User: My starting design is an antibody Fv against a DUF4364 domain-containing protein from Bacillota.

Target: MEQNQLTLYKLMILYLIGKVDFPLSNSQVSEFIIEKGYTNYFNVQRAFHELEEEEMLRIKTIRNMSHYSLTEEGKEAIDMFEYQIPNSIKEDIDQFLDEKEYELRKETDLEADFFPAKRDEYTVHLSIKEKDSLLLELNLNVVSREQAVHICDHWNQMHSEIYSTLIQKLLFDDPQS

Starting design: VH: EVQLVESGGGLIQPGGSLRLSCAASGFSISKHFMSWVRQAPGKGLEWVSVIYAPDFYSYADSVKGRFTISRDNSKNTLYLQMSSLRAEDTAVYYCARIGRTPKNYWGQGTMVTVSS VL: DIQMTQSPFTLSASVGDRVTITCRASQSIGKYLNWYQQKPGKAPKLLIYAASSLQSGVPSRFSGSESGTDFTLTISSLQPEDFATYYCQQVATLPWTFGQGTKVEIK

The two are predicted to dock like this:
């Protein structure tokens, strides 16, 4: 791959991540670039790797997945070098975000992590945020790492039902049977 | 104390090549915009080139295709490789850390004279 | 490219005078304008960044202001050490263009 092509993919990643105010996962960014046909998975991952080495991306682990936002260095780079991105590509990114930002934000506003508590015990930390508002935060004590991993893995699929159930039970009166 | 020290200037014939060096001390060049700025005798300042990262750089139109900016982070040194030199490239060449912040540092310059 | 049109090219003044130098940008540059002072045989010295922010160690008689695409450097009471050439530079977009310079001379 020519260096100019890799530089373009690096700028595209910086541009996309810099357009939103929440962290984006590698897959969220990569799937867009690949689906538009700009390049393949290997080249996108190489671009991510080089941006990480150059300290252009801040990494946060959410549910054992890397999510990215820009460092100050990354913001400086895209702010100054954005003009090197063809306008048609910027339009594609802008349209993608106009259509998908809410969906992407919803996927990113979830947190599931675990950490050791006592010997052979783990605390599982789960949360749902909406923008800067915390909707739900749970800490669960479990007795094995396997239980902690299982709960974290299921949080993405179960969080809406769990939140709805809690609201139903706590905010509203139970209907008469 | 920040210092930028340019070297490599001199007299060269048109069409020739020359490499300028800028040794930096007091900060790491790897995370900052580093520029070359030139000034022809009796004339104003002209921005020549900037590098921010190995892939993130830019040139003035007057030098595109002839000049190459680079850096060696292990030596904390900025370079300007000049080729196909012309009389209008005659100038004092400054190494500079300049941009949008108050961190603004200049070397004392190195003279490049292109004359037959 | 953004052109920076600086005026006047030369200005004669006496010690104690109020001196005003202007730069006009060919398109919007926000606040991203630097002012430099340069004395013969020396590198430029930053006076003002972000259009109006005074650099550390620069006397308070120097000030910068903006109105749209017009930028002004003011020296409220000219001192003997202020006889020099002054440049504006936009740092909003690459290439980072300079104005042509204003030489401030003894009247």
């Amino acid at each position: 791959m020519e260096q100019n092509q890799l530089t373009l993919y690096k700028l595209m990643i910086l541009y996309l991540i810099g357009k939103v105010d929440f962290p984006l996962s590698n897959s969220q960014v990569s799937e867009f670039i690949i689906e538009k046909g700009y390049t393949n998975y290997f080249n996108v991952q190489r671009a991510f790797h080089e941006l990480e080495e150059e300290e252009m991306l801040r990494i946060k682990t959410i549910r054992n997945m890397s999510h990215y936002s820009l460092t100050e260095e990354g913001k400086e780079a895209i702010d100054m070098f954005e003009y090197q991105i063809p306008n048609s590509i910027k339009e594609d990114i802008d349209q993608f975000l106009d259509e998908k930002e809410y969906e992407l934000r919803k996927e990113t506003d979830l947190e599931a992590d675990f950490f050791p508590a006592k010997r052979d015990e783990y605390t599982v930390h789960l949360s749902i945020k909406e923008k800067d508002s915390l909707l739900l935060e749970l800490n669960l004590n479990v007795v094995s790492r396997e239980q902690a991993v299982h709960i974290c893995d299921h949080w993405n699929q179960m969080h809406s039902e769990i939140y709805s159930t809690l609201i139903q039970k706590l905010l509203f009166d139970d209907p008469q049977s | 104390e920040v210092q930028l020290v340019e070297s490599g200037g001199g007299l060269i014939q048109p069409g020739g090549s020359l490499r300028l060096s800028c040794a930096a001390s007091g900060f790491s060049i790897s995370k900052h915009f580093m520029s070359w700025v030139r000034q022809a005798p009796g004339k104003g300042l002209e921005w020549v080139s900037v590098i921010y990262a190995p892939d993130f750089y830019s040139y003035a139109d007057s030098v595109k295709g002839r000049f190459t900016i680079s850096r060696d982070n292990s030596k904390n040194t900025l370079y300007l490789q000049m080729s196909s030199l012309r009389a209008e490239d005659t100038a004092v060449y400054y190494c500079a850390r300049i941009g949008r912040t108050p961190k603004n540092y200049w070397g004392q310059g190195t003279m490049v004279t292109v004359s037959s | 490219d953004i052109q920076m049109t600086q005026s006047p090219f030369t200005l004669s003044a006496s010690v104690g005078d109020r001196v005003t130098i202007t730069c006009r940008a060919s398109q919007s540059i926000g606040k991203y304008l630097n002012w430099y002072q340069q004395k013969p045989g020396k590198a430029p010295k930053l006076l003002i960044y972000a259009a109006s922010s005074l650099q550390s160690g620069v006397p308070s008689r120097f000030s910068g202001s903006e109105s749209g695409t017009d930028f002004t450097l003011t020296i409220s009471s000219l001192q003997p050490e202020d006889f020099a050439t002054y440049y504006c530079q936009q740092v909003a977009t690459l290439p980072w263009t300079f104005g042509q310079g204003t030489k401030v001379e003894i009247k």

How does it sit?

Expert: Every structure and binding outcome here is computed, with nothing measured. Numbering runs sequentially along each chain.

The site is mostly helical. Heavy-chain Phe56 nestles among target Leu11, Leu14, Leu51 and Phe81, while heavy-chain Phe33 and Tyr52 lie against target Glu76 and Phe81. Light-chain Leu94 and Trp96 meet target Met80. Heavy-chain Lys31, Asp55 and Arg100 form salt bridges with target Glu55, Lys10 and Asp79, respectively.

User: Would heavy-chain Tyr52Lys bind any differently from this parent sequence?

Expert: Yes, more weakly in the prediction. Lysine gains a salt bridge to target Glu73 but gives up the ring's packing against Glu76, Ala77 and Phe81. The charge pair apparently cannot replace that surface.

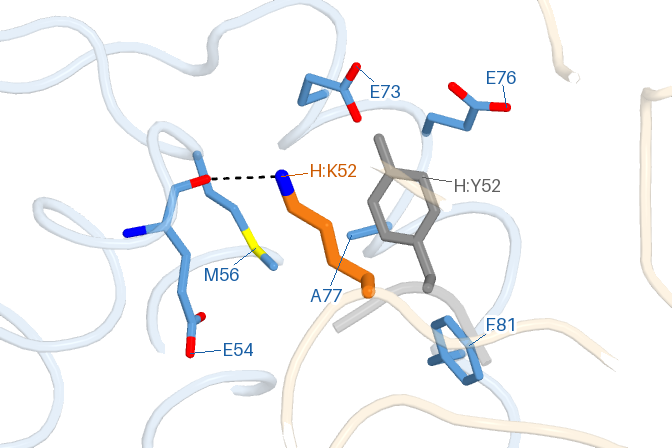
Heavy-chain Tyr52Lys, old side chain gray and new orange, with target residues including Glu73 and Phe81 in blue. The close-ups each come from a single predicted structure, whose polar contacts are dashed; the description keeps to bonds found in a majority of the models.

User: Is heavy-chain Phe33Trp predicted to strengthen or weaken binding?

Expert: Neither; predicted binding stays about the same. Tryptophan reaches target Ala77 and hydrogen-bonds to Glu76, but heavy-chain Tyr52 loses hold of that glutamate, perhaps cancelling the gain. The parent sequence stays.

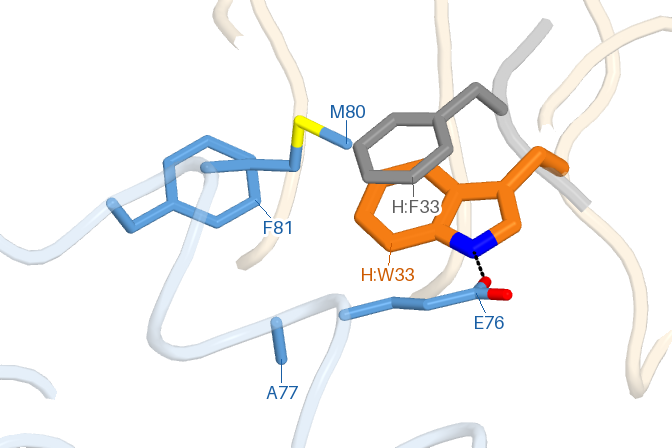
Heavy-chain Phe33Trp beside target Glu76, Ala77, Met80 and Phe81.

User: Tell me if heavy-chain Tyr52Phe compromises binding.

Expert: No, predicted binding is intact, though the mutation is not kept. The hydrogen bonds to target Glu73 and Glu76 disappear, while the ring still covers Met56, Ala77 and Phe81. Alongside the lysine result, this suggests the ring matters more than its hydroxyl.

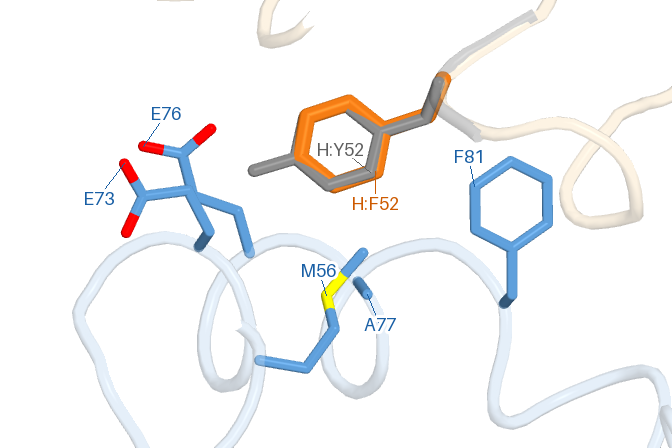
Heavy-chain Tyr52Phe among target Met56, Glu73, Ala77 and Phe81.

User: Summarise the binding consequence of heavy-chain Asp55Gln + heavy-chain Arg100Lys + light-chain Trp96Tyr.

Expert: Greatly reduced predicted binding. The original residues supply salt bridges to target Lys10 and Asp79 and packing against Met80. This candidate cannot be placed reliably, so its contacts offer no explanation.

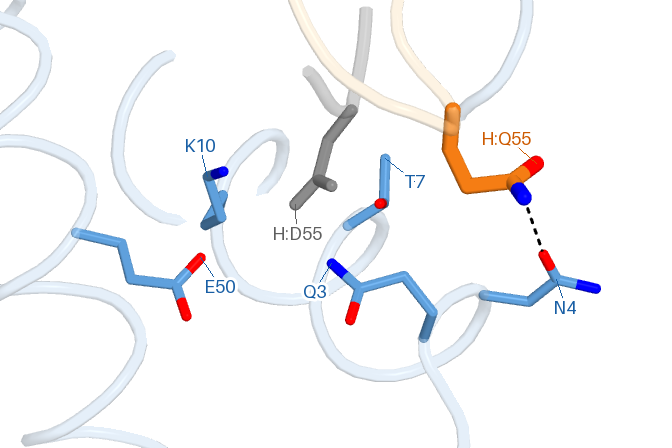
Heavy-chain Asp55Gln with target Gln3, Thr7 and Lys10.

User: Estimate whether heavy-chain Pro54Ala improves, impairs, or maintains binding.

Expert: It likely improves predicted binding, and this candidate becomes the parent sequence. Proline only grazes target Glu54, whereas alanine rests against Glu54 and Met56 and makes backbone hydrogen bonds to Lys10 and Glu54. Removing proline's ring frees a backbone NH and may let the loop settle closer.

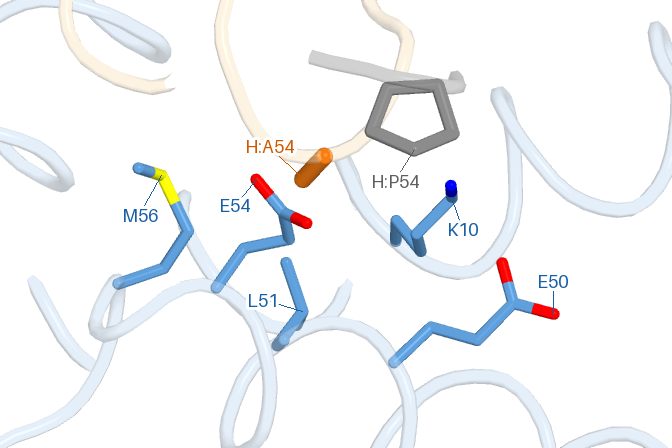
Heavy-chain Pro54Ala near target Lys10, Glu54 and Met56, with the old binder overlaid on the new pose.

User: Would heavy-chain Arg100Ile + light-chain Leu94Trp + light-chain Trp96His bind any differently from the parent sequence?

Expert: Yes, it is predicted to bind far more weakly. Isoleucine cannot keep the salt bridge to target Asp79, and both light-chain mutations alter residues touching target Met80. No trustworthy pose emerges, leaving the cause unresolved.

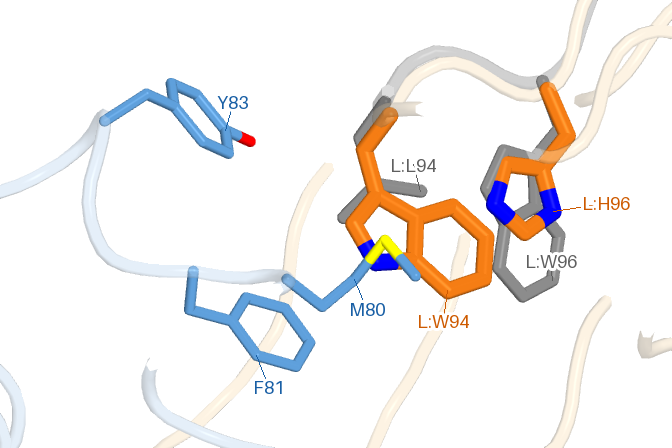
Light-chain Leu94Trp + Trp96His overlaid on the earlier design's pose, near target Met80, Phe81 and Tyr83.

User: Is light-chain Trp96Ile predicted to strengthen or weaken binding?

Expert: It is predicted to weaken it greatly. Tryptophan leans on target Met80, while isoleucine makes no stable target contact, and heavy-chain Val50 and Tyr52 lose target Phe81. The large ring may also brace the neighbouring interface.

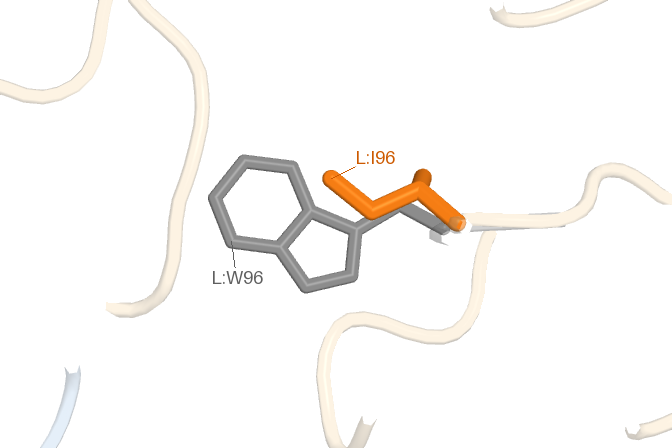
Light-chain Trp96Ile, with the old binder overlaid on the new pose and no target residue close enough to draw.

User: Tell me if heavy-chain Ser30Arg compromises binding.

Expert: No, modelled binding is essentially unchanged, and the parent sequence stays. Serine hardly reaches target Glu54; arginine bonds to the Glu53 backbone and pairs with Glu55. These added contacts do not explain the lack of benefit.

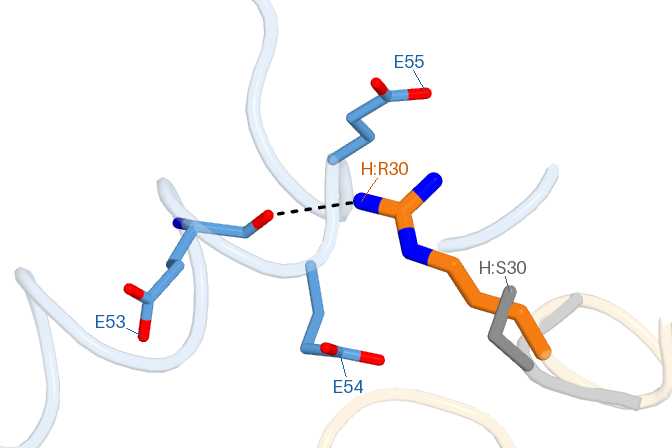
Heavy-chain Ser30Arg beside target Glu53, Glu54 and Glu55.

User: Summarise the binding consequence of heavy-chain Ser30Arg + Phe33Trp + Ala53Pro.

Expert: Enhanced predicted binding, so all three enter the parent sequence. Arginine bonds to the target's Glu53 backbone and pairs with Glu54, although heavy-chain Arg71 loses that partner. Tryptophan adds a hydrogen bond to target Glu76, and proline presses on Met56, which alanine only brushes.

The first two mutations are each neutral alone, and proline is never tested alone, so the gain could come from proline or from the combination.

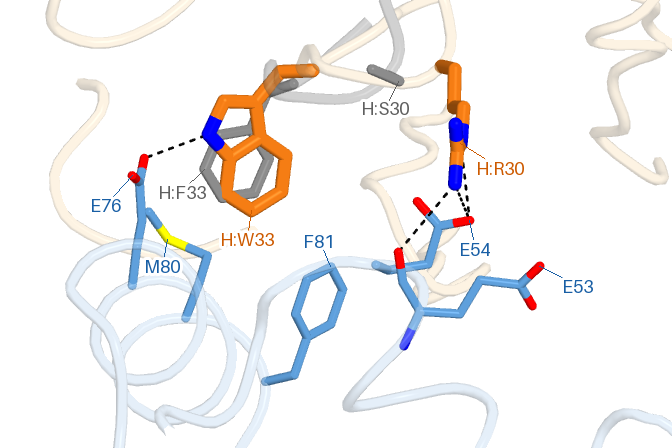
Heavy-chain Ser30Arg + Phe33Trp with target Glu53, Glu54, Glu76 and Met80.

User: Estimate whether heavy-chain Ala54Val + heavy-chain Tyr57Ser + light-chain Trp96Leu improves, impairs, or maintains binding.

Expert: It is expected to impair binding severely. Valine loses the backbone hydrogen bond to target Lys10, serine loses the bond to Asn4, and leucine scarcely reaches Met80. The last echoes light-chain Trp96Ile, but the effects cannot be separated.

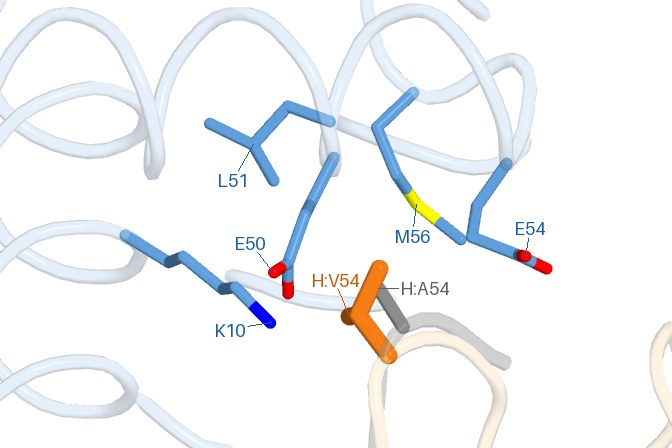
Heavy-chain Ala54Val near target Lys10, Leu51, Glu54 and Met56.

User: Would light-chain Leu94Ser bind any differently from the parent sequence?

Expert: Yes, far more weakly, as modelled. Leucine spans target Met80, Phe81 and Tyr83, but serine retains only Met80. A small polar side chain probably leaves this hydrophobic patch poorly covered.

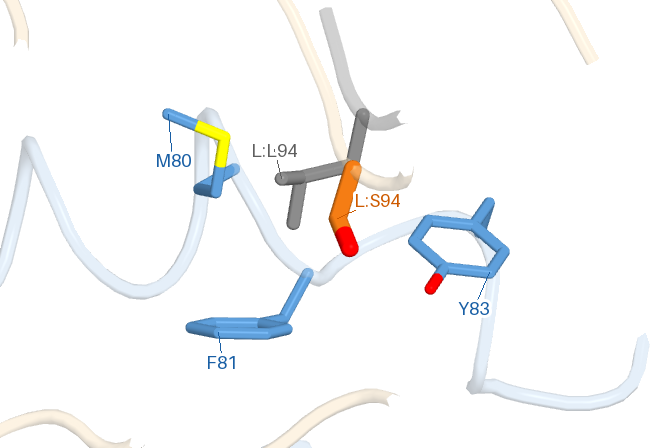
Light-chain Leu94Ser beside target Met80, Phe81 and Tyr83.

User: Is light-chain Trp96Arg predicted to strengthen or weaken binding?

Expert: It is predicted to weaken it sharply. Contact with target Met80 nearly vanishes, and heavy-chain Arg100 loses its salt bridge to target Asp79. A flexible, charged side chain seems a poor substitute for the broad ring.

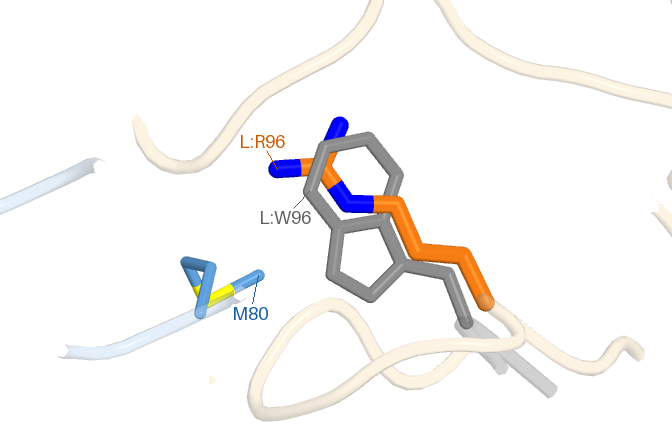
Light-chain Trp96Arg with target Met80.

User: Tell me if heavy-chain Pro53Val + Tyr57Lys + Ser58Thr compromises binding.

Expert: Yes, predicted binding is badly compromised. Valine keeps contact with target Met56 and threonine adds Phe81, but lysine loses the hydrogen bond to Asn4. Heavy-chain Tyr52 also loses contacts with target Met56, Glu73 and Phe81, suggesting a disturbed loop without implicating any single mutation.

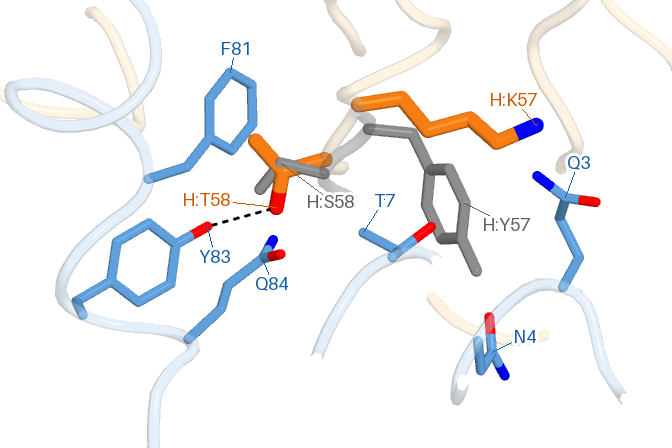
Heavy-chain Tyr57Lys + Ser58Thr near target Asn4, Phe81, Tyr83 and Gln84.

User: Summarise the binding consequence of heavy-chain Pro53Arg + Phe56Tyr + Tyr57Gln.

Expert: Reduced computed binding. The new arginine and tyrosine both hydrogen-bond to target Glu54, but the ring leaves Leu14, Leu51 and Ala77, and glutamine loses Asn4. Heavy-chain Arg30 also loses its salt bridge. A hydroxyl may suit the leucine-lined pocket poorly, though this candidate does not isolate that effect.

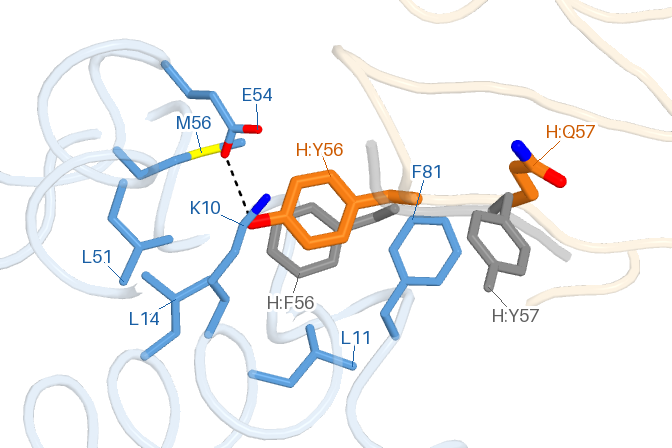
Heavy-chain Phe56Tyr + Tyr57Gln with target Leu14, Leu51, Glu54 and Phe81.

User: Estimate whether heavy-chain Tyr52His + heavy-chain Asp55Thr + light-chain Leu94Trp improves, impairs, or maintains binding.

Expert: It likely impairs predicted binding. Tryptophan adds a hydrogen bond to the target's Met80 backbone and threonine meets Gln3, but histidine loses Glu73 and Glu76. Heavy-chain Arg30 and Trp33 also shed polar contacts. Together, the losses seem to outweigh the gains.

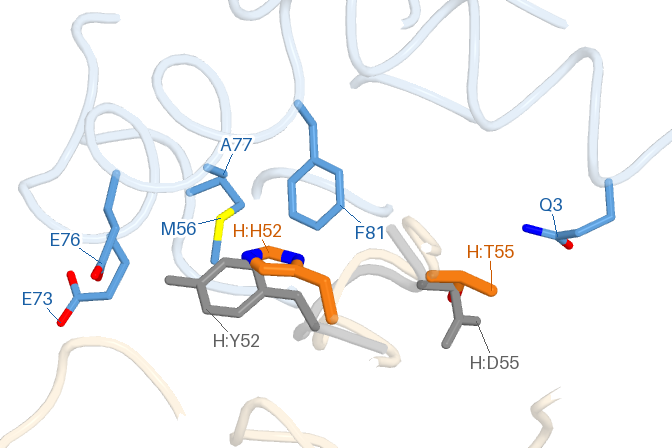
Heavy-chain Tyr52His + Asp55Thr near target Gln3, Met56, Glu73 and Glu76.

User: Would heavy-chain Phe56Leu bind any differently from the parent sequence?

Expert: Yes, it is expected to bind more weakly. Leucine keeps target Lys10, Leu11 and Phe81 but misses Thr7, Leu14, Leu51 and Ala77. Although hydrophobic, it appears too small to fill the pocket.

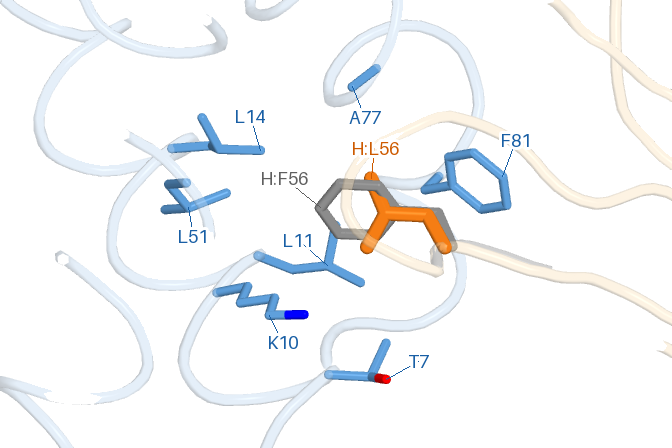
Heavy-chain Phe56Leu among target Leu11, Leu14, Leu51 and Phe81.

User: Which design is best overall?

Expert: The one carrying heavy-chain Ser30Arg + Phe33Trp + Ala53Pro + Pro54Ala. It is predicted to bind far better than the start, with a confidently modelled interface.

Final design: VH: EVQLVESGGGLIQPGGSLRLSCAASGFSIRKHWMSWVRQAPGKGLEWVSVIYPADFYSYADSVKGRFTISRDNSKNTLYLQMSSLRAEDTAVYYCARIGRTPKNYWGQGTMVTVSS VL: DIQMTQSPFTLSASVGDRVTITCRASQSIGKYLNWYQQKPGKAPKLLIYAASSLQSGVPSRFSGSESGTDFTLTISSLQPEDFATYYCQQVATLPWTFGQGTKVEIK

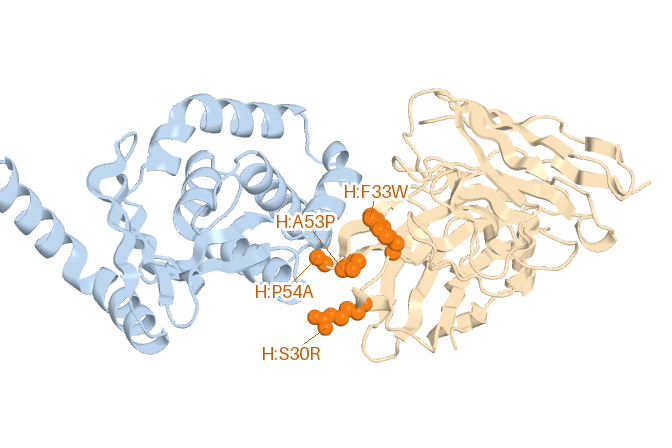
The whole final complex, target pale blue and binder pale orange, with side chains that differ from the start as orange spheres.

User: What does this target want from a binder?

Expert: The predictions favor substantial hydrophobic coverage: light-chain Trp96 on target Met80, light-chain Leu94 across target Met80, Phe81 and Tyr83, and heavy-chain Phe56 in the leucine-lined pocket. At heavy-chain position 52, either tyrosine or phenylalanine serves.

They also favor heavy-chain Ala54, with its backbone available for hydrogen bonding, and heavy-chain Arg30, Trp33 and Pro53 as a set. Heavy-chain Lys31 and Arg100 complement target Glu55 and Asp79, while heavy-chain Tyr57 and Ser58 supply hydrogen bonds, though none of these four is tested alone.

They disfavor lysine at heavy-chain 52, proline at heavy-chain 54, shrinking heavy-chain Phe56 or light-chain Leu94, and replacing light-chain Trp96. An extra salt bridge or hydrogen bond does not reliably improve predicted binding, especially when it costs packing.